User: The target is methylated-DNA--protein-cysteine methyltransferase from Planococcaceae.

Target sequence: MIKALESPIGKLYLQIDDGKLTAIYFDEPLMHLGTVAIQQDESVYENVKKQLNEYFQGERIQFDLPLSARGTLFQQSVWRQLPGISYGETISYQELANRIGNTKACRAVGQANRKNPLPIVVPCHRVIGKDKSLKGYAGSLTPIKQYLLELEQKHINSKPF

Starting minibinder: QITPDEMDEYLNYFQRIALARGGPFMFGEAWKALSPAERARVNEILDRFNAQPPPPDEDDAAQ

Predicted structure:
Amino acid sequence: MIKALESPIGKLYLQIDDGKLTAIYFDEPLMHLGTVAIQQDESVYENVKKQLNEYFQGERIQFDLPLSARGTLFQQSVWRQLPGISYGETISYQELANRIGNTKACRAVGQANRKNPLPIVVPCHRVIGKDKSLKGYAGSLTPIKQYLLELEQKHINSKPF
Amino acid sequence: QITPDEMDEYLNYFQRIALARGGPFMFGEAWKALSPAERARVNEILDRFNAQPPPPDEDDAAQ
């Protein structure tokens, strides 16, 4: 089941299979993997919609959703580290490689991070280059990543205390 | 030349070997389950991938 959701970063396309969120697309997908929609998928959609709206309003710092991210064992090991990065904080690609246990894997982790099927909810946007340079503005996820990081910083810094 | 997809599959292969030997999913623990020769092979593959130019659509890639 694929459903659209309006957001401050444009329309999001949520893929829900067997009662789990399996993908978030920023562009309408041309081909849907053929799982039969079940009644549970609608209630999962409503929960995903609620939590994403709360996140974009600065009201949610962690997601509590049924997720199924498909990928290689290496990709999954990288994506499992991402929720450990606190809201409003960032780490380098080198630090992510260190956390998965191979200091030579910095570029390989970067590629796995880029292939995250569940952006926003699994916070791949919290991994940045060591020098904080955004030299690669050429049509990548950089504008969305910048928006998400600025949203998180704004919410943390807006506390009255 | 090794593509990002091929790199993922190479690393996945060695993680599957380590998992079959009772290692956990984490790449670092899979490393401990590998032989010295297998670790050398993984490092050789990573070194070749790191020596390549980054892909054109890599945004803030780690280099």
């Amino acid at each position: 089941m694929i459903k659209a959701l309006e957001s401050p970063i444009g329309k999001l396309y949520l893929q829900i299979d067997d009662g789990k969120l399996t993908a978030i697309y920023f562009d309408e997908p041309l081909m849907h993997l053929g799982t039969v929609a079940i009644q549970q998928d609608e209630s999962v959609y409503e929960n995903v919609k609620k939590q994403l709206n709360e996140y974009f309003q600065g009201e949610r710092i962690q997601f509590d959703l049924p997720l199924s991210a498909r990928g290689t064992l290496f990709q999954q090991s990288v994506w499992r580290q991402l929720p450990g990065i606190s809201y409003g904080e960032t780490i380098s690609y080198q630090e992510l490689a260190n956390r998965i246990g191979n200091t030579k894997a910095c570029r390989a982790v970067g590629q796995a991070n880029r292939k995250n099927p569940l952006p926003i909810v699994v916070p791949c946007h919290r991994v940045i280059g060591k020098d904080k340079s955004l030299k690669g503005y050429a049509g990548s996820l950089t504008p969305i990543k910048q928006y998400l990081l600025e949203l998180e910083q704004k919410h943390i810094n807006s506390k009255p205390f | 030349q090794i593509t990002p997809d091929e790199m993922d599959e190479y690393l996945n292969y060695f993680q599957r070997i380590a998992l079959a030997r009772g290692g956990p999913f984490m790449f670092g623990e899979a490393w401990k389950a590998l032989s010295p020769a297998e670790r050398a092979r993984v490092n050789e593959i990573l070194d070749r991938f790191n020596a390549q130019p980054p892909p054109p659509d890599e945004d803030d890639a780690a280099q």

Advisor: Every structure and outcome here is a computed prediction, and none is measured.

User: What do the binder swaps L46Y and D60Q do in the first trial?

Advisor: They are predicted to be strongly deleterious, so the starting design remains the current lead. Its Leu46 rests against target Lys104 and Ala105, while its Asp60 forms a salt bridge with target Lys145. Tyrosine adds bulk and glutamine removes a charge. Either could hurt, but the variant cannot be placed reliably on the target.

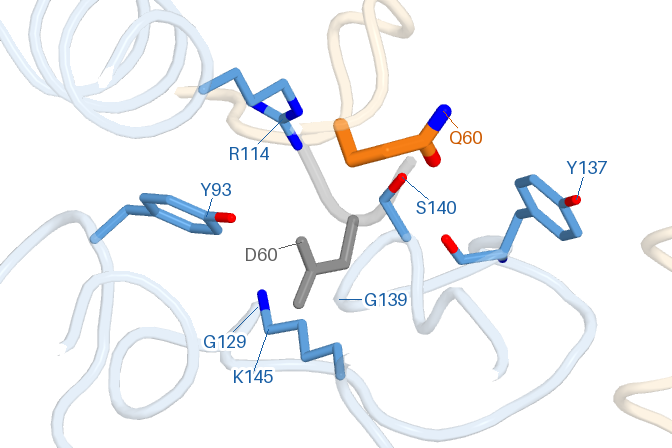
D60Q near target Tyr93 and Lys145, with the old side chain gray, the new one orange and target residues blue. These views use one predicted model apiece and draw its polar contacts as dashes; the text follows the consensus of the predictions, so the two can differ.

User: What about N50K with P54D?

Advisor: The pair is computed to be unfavorable and is dropped. Binder Asn50, in helix 3, hydrogen bonds to the backbone of target Lys104, whereas binder Pro54 only grazes target Arg107. A long lysine may not reproduce asparagine's bond, though the new pose is too uncertain to tell.

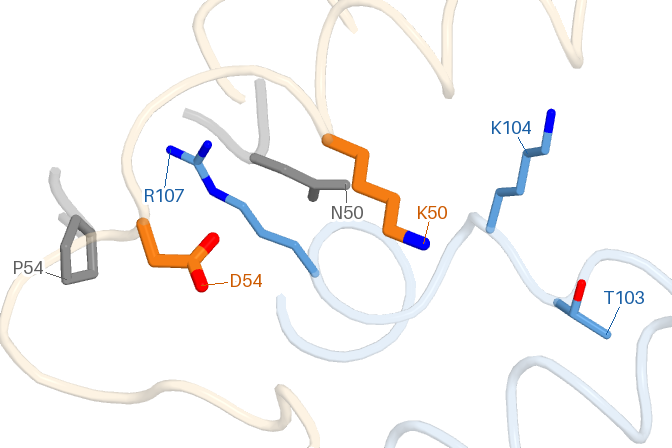
N50K and P54D beside target Lys104 and Arg107.

User: And N12D alone?

Advisor: The modelled interface improves, making this the current lead. In helix 1, binder Asp12 keeps asparagine's contact with target Thr72 and its hydrogen bond to the target Leu73 backbone. Binder Phe25 gains contact with target Gln76, but some packing is lost, including that between position 12 and Leu73, so the contacts do not clearly explain the gain.

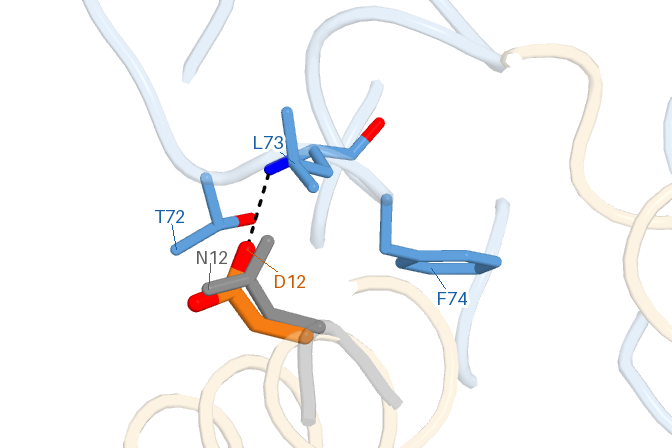
N12D beside target Thr72, Leu73 and Phe74.

User: How do L11E and D47E fare?

Advisor: They are far inferior by the score and are not kept. Binder Leu11 lies against target Phe74, and binder Asp47 pairs with target Lys104. No dependable pose emerges. Since D47E preserves the charge, the likelier problem is putting a carboxylate against an aromatic ring at position 11.

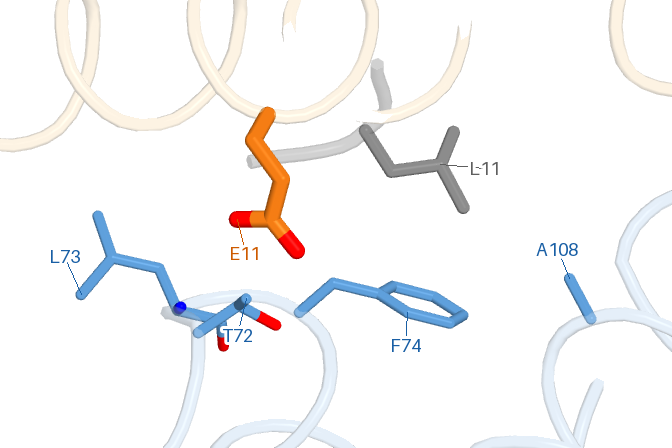
L11E laid onto the earlier pose, near target Leu73 and Phe74.

User: What happens with N43D and D60I?

Advisor: Together they are predicted to be beneficial, and both enter the current lead. Binder residue 43 skims target Lys104 before and after, though an acid may suit that positive neighbor. In the binder's tail, residue 60 trades its salt bridge with target Lys145 for packing against target Arg107. Neither swap can be credited alone.

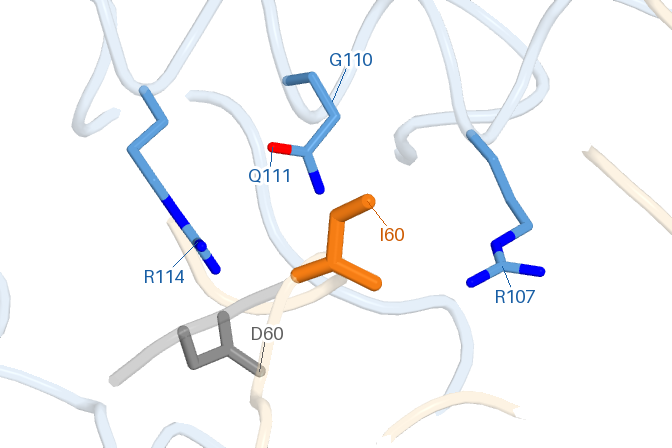
D60I near target Arg107 and Gln111, with the old binder laid onto the new pose.

User: And N50Y with Q63F?

Advisor: The modelled interface deteriorates sharply, so the current lead stands. Binder Gln63 hardly reaches target Tyr93, but binder Asn50 bonds to the target Lys104 backbone, where a bulky ring may not fit. Both variants replacing Asn50 lack a trustworthy pose, which suggests that it matters, although each carries another swap.

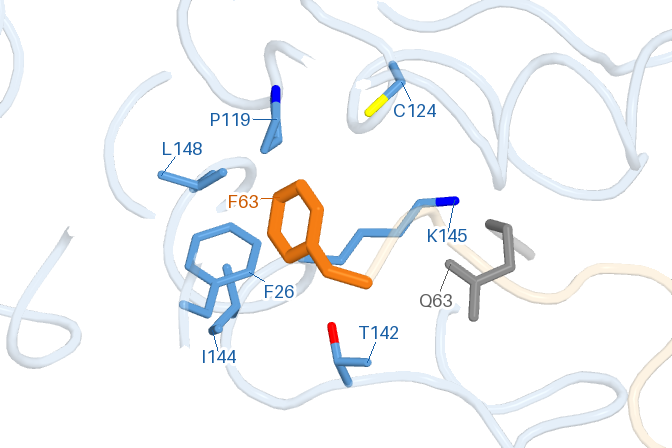
Q63F laid onto the earlier pose, near target Ile144, Lys145 and Leu148.

User: What do M26A, F49L and D59S give?

Advisor: This set is computed to be highly unfavorable and is left behind. Binder Met26 contacts target Gln81, binder Phe49 lies along target Arg107, and binder Asp59 brushes target Leu134. Shrinking the two hydrophobic side chains plausibly costs packing, but the variant's placement is too doubtful to show it.

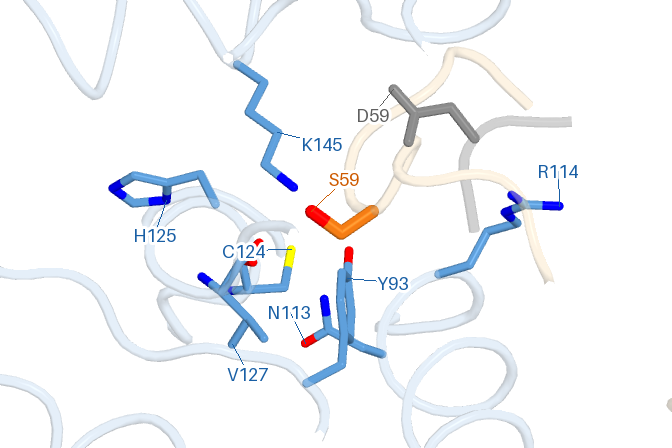
D59S laid onto the earlier pose, near target Tyr93 and Arg114.

User: How about Q15H and A61V?

Advisor: The variant is inferior by the score, and neither swap stays. Binder His15 still touches target Leu73 but lacks glutamine's hydrogen bond to the target Phe74 backbone. Binder Asp8 also loses a salt bridge to target Lys115. Binder residue 61 has no lasting contact in either form, so Q15H is the likelier cause.

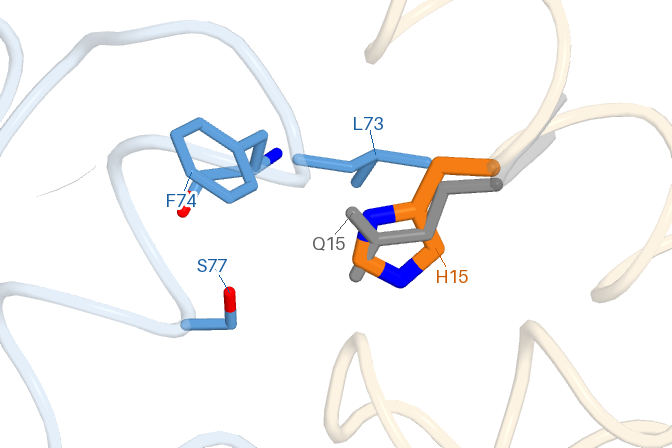
Q15H beside target Leu73, Phe74 and Ser77.

User: What follows from F25G and I60V?

Advisor: They are predicted to be deleterious and are discarded. From a binder loop, Phe25 spreads across target Leu73, Gln76, Ser77 and Arg80. Glycine leaves only a faint contact with Arg80, and neighboring Met26 loses target Gln81. Binder Val60 meets target Arg107 as isoleucine does, which points to the missing ring.

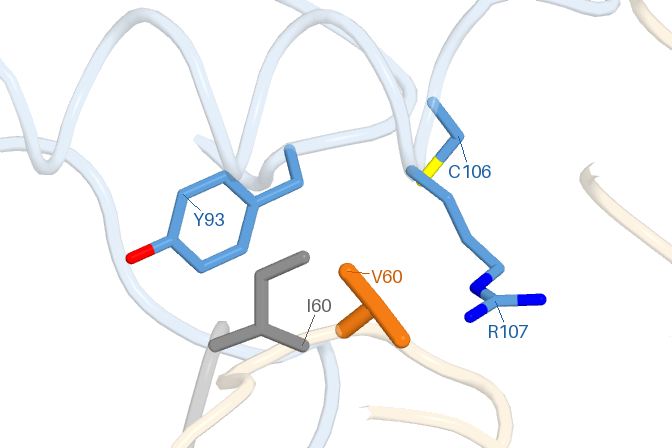
I60V near target Tyr93 and Arg107, with the old binder laid onto the new pose.

User: And G28E by itself?

Advisor: That swap is computed to be strongly unfavorable, so Gly28 stays in binder helix 2. Glutamate keeps the backbone-to-backbone hydrogen bond with target Ile100 and adds contact with target Gly101, while new polar contacts appear elsewhere. These gains do not explain the result. Perhaps a charged side chain is costly so close to the target backbone.

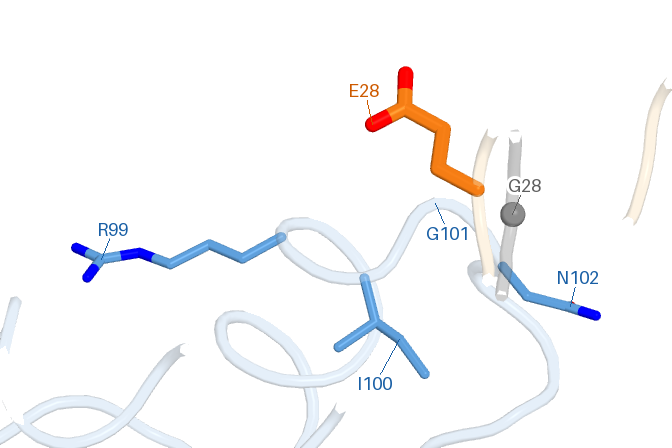
G28E beside target Ile100, Gly101 and Asn102.

User: What about P54W and D59W?

Advisor: The modelled interface deteriorates greatly, and the current lead is unchanged. Both original tail residues touch the target only lightly. Binder Trp54 now leans on target Arg107, while binder Trp59 merely grazes target Tyr93 and Arg114. The pose shifts and binder Asp8 loses its packing against target Gln75, suggesting that the large rings disturb the wider fit.

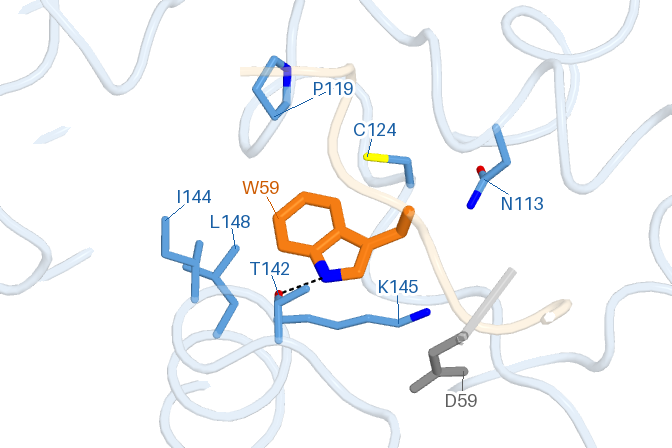
D59W near target Asn113 and Lys145, with the old binder laid onto the new pose.

User: How does the trial with W31L and I60D turn out?

Advisor: It is superior by the score and becomes the current lead. Binder Leu31 just reaches target Asn102, whereas tryptophan has no steady contact. The restored Asp60 leaves target Arg107 for Tyr93 and the Lys145 salt bridge. Binder Gln15 gains a hydrogen bond to target Ser77, while binder Asp8 loses its bridge to Lys115. Both directions of the swap at 60 appear in favorable pairs, so its own contribution is unclear.

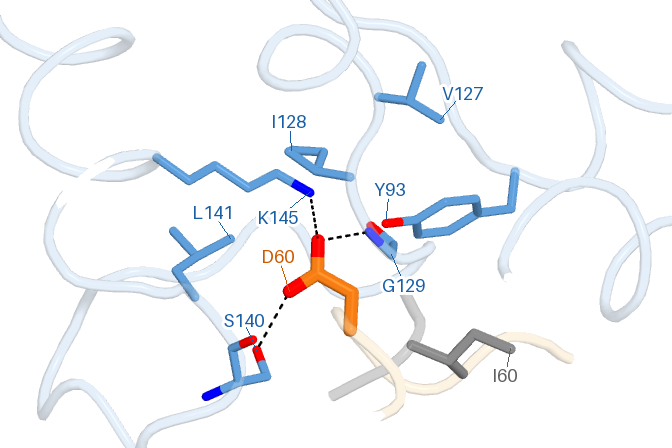
I60D near target Tyr93 and Lys145, with the old binder laid onto the new pose.

User: And E9Q with L19I?

Advisor: These helix 1 swaps are computed to be favorable, and both carry forward. Binder Gln9 lightly touches target Thr72, where glutamate has no stable contact, and binder residue 19 stays at the fringe of target Leu73. Binder Leu46 loses target Ala105. The contacts offer no clear reason for the gain.

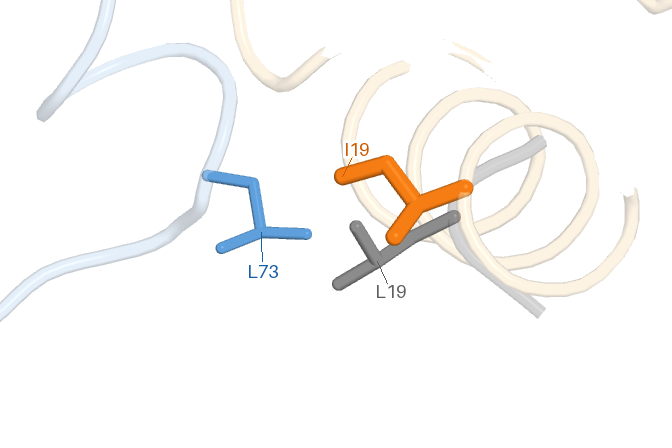
L19I beside target Leu73.

User: What do A51V and D60Y do?

Advisor: The modelled interface deteriorates, so both are dropped. Binder Val51 gains only a glancing contact with target Arg107. Binder Tyr60 hydrogen bonds to target Gln111, giving up aspartate's contact with Leu141 and salt bridge with Lys145. That may be a poor trade, despite added packing by binder Met7 and Leu46.

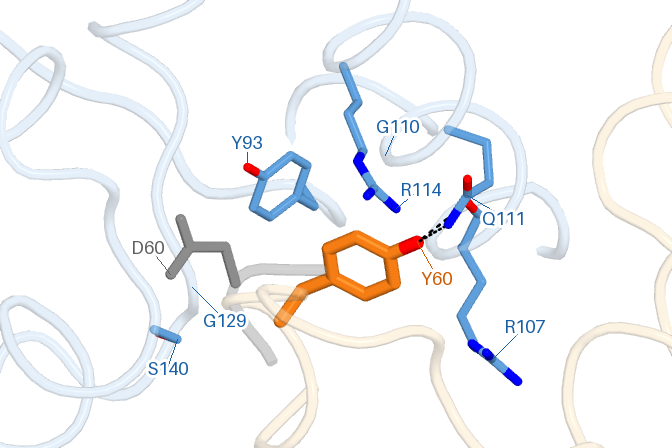
D60Y near target Tyr93, Gln111 and Arg114.

User: How about R16L, P53A and P54V?

Advisor: The combination is predicted to be deleterious and is not retained. Binder Leu16 preserves arginine's contact with target Leu73. In the binder's tail, Ala53 still skims target Arg107 and Val54 sits closer against it. Removing the prolines may loosen the tail, since binder Gln52 and Asp57 lose their backbone hydrogen bonds to target Arg107 and Arg114, respectively.

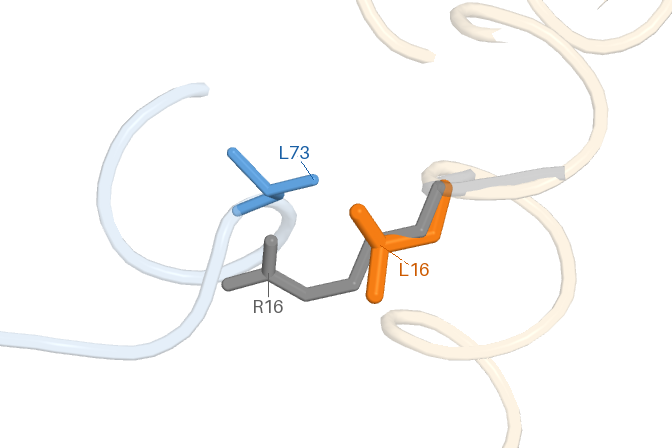
R16L beside target Leu73.

User: What happens with D8F, F49Y and P55D?

Advisor: The modelled interface improves, and all three join the current lead. Where binder Asp8 engages target Gln75, Phe8 spans Thr72, Phe74, Gln75, Gln111 and Ala112. Binder Tyr49 keeps phenylalanine's contacts with target Arg107 and Gln111 and adds a hydrogen bond to Gln111, which binder Asp55 also bonds to. Together these gains may outweigh the lost salt bridges from binder Asp5 and Asp60 to target Lys115 and Lys145.

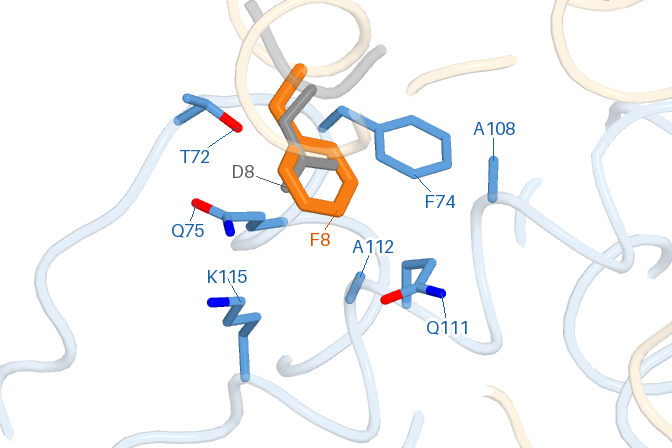
D8F among target Thr72, Phe74, Gln75, Gln111 and Ala112.

User: And L46K with E58Y?

Advisor: By the score they are far inferior, so the current lead holds. Binder Lys46 reaches target Asn102 and Ala105 instead of resting on Lys104, whose charge may repel it. Binder Tyr58 contacts target Gln111 and Arg114 but forfeits glutamate's salt bridge to Arg107, and binder Asp57 loses its bridge to Arg114. A poorer charge match with this basic surface is a plausible cause.

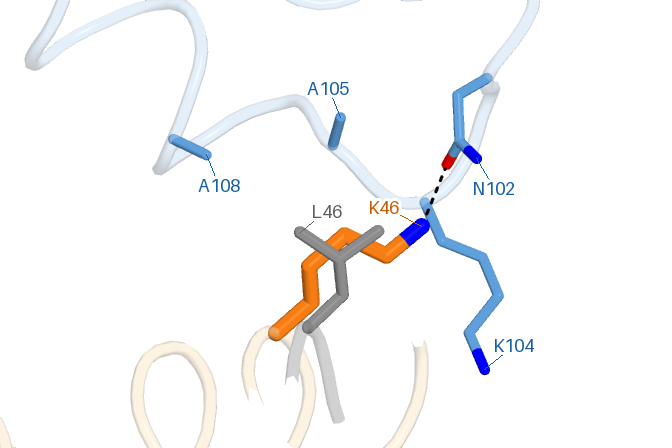
L46K beside target Asn102, Lys104 and Ala105.

User: What about R16P, D43P and Q52E?

Advisor: They are predicted to be severely deleterious and are set aside. Binder Arg16 contacts target Leu73, binder Asp43 grazes target Lys104, and the binder's Gln52 backbone bonds to target Arg107. Prolines could distort helices 1 and 3, but there is no reliable pose to confirm this.

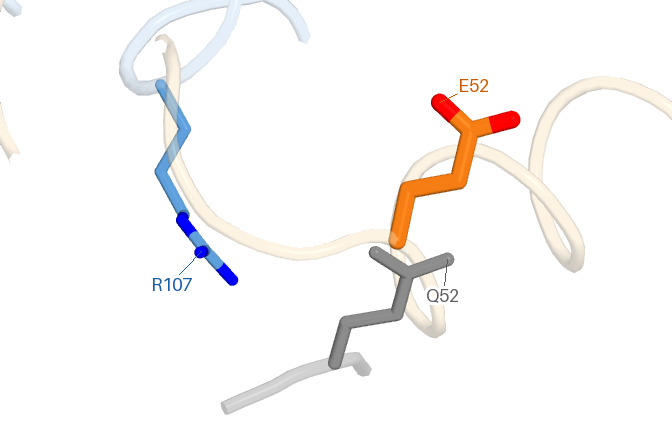
Q52E laid onto the earlier pose, beside target Arg107.

User: Which design ranks highest overall?

Advisor: The one carrying D8F, E9Q, N12D, L19I, W31L, N43D, F49Y and P55D. It is far superior to the start by the score, and its interface is confidently predicted.

Its sequence: QITPDEMFQYLDYFQRIAIARGGPFMFGEALKALSPAERARVDEILDRYNAQPPDPDEDDAAQ

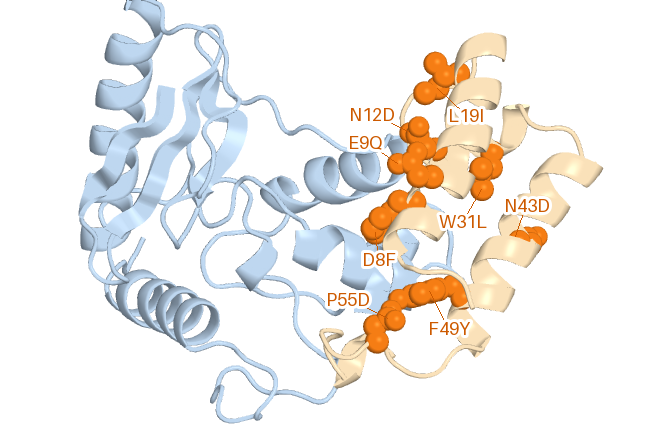
The final complex, with the target pale blue, the binder pale orange and side chains that differ from the start as orange spheres.

User: What does this target want from a binder?

Advisor: Around target Leu73 and Phe74, the predictions favor hydrophobic binder side chains: Phe8, Leu11, Phe25 and Phe27. Beside them, binder Asp12 and Gln15 supply hydrogen bonds to the target backbone, and glycine is preferred to glutamate at position 28, against target Ile100.

Along target Lys104, Arg107, Gln111 and Arg114, they favor binder Leu46 for packing, an aromatic ring at 49, asparagine at 50 for its hydrogen bond, and acids at 47, 55, 57 and 58. Position 60 shows no settled preference.

They disfavor charge at binder positions 11 and 46, loss of the ring at 25, prolines within the helices, and bulky aromatics or the loss of Pro53 and Pro54 in the tail. Most of these preferences are inferred from combined swaps, since only N12D and G28E are assessed alone.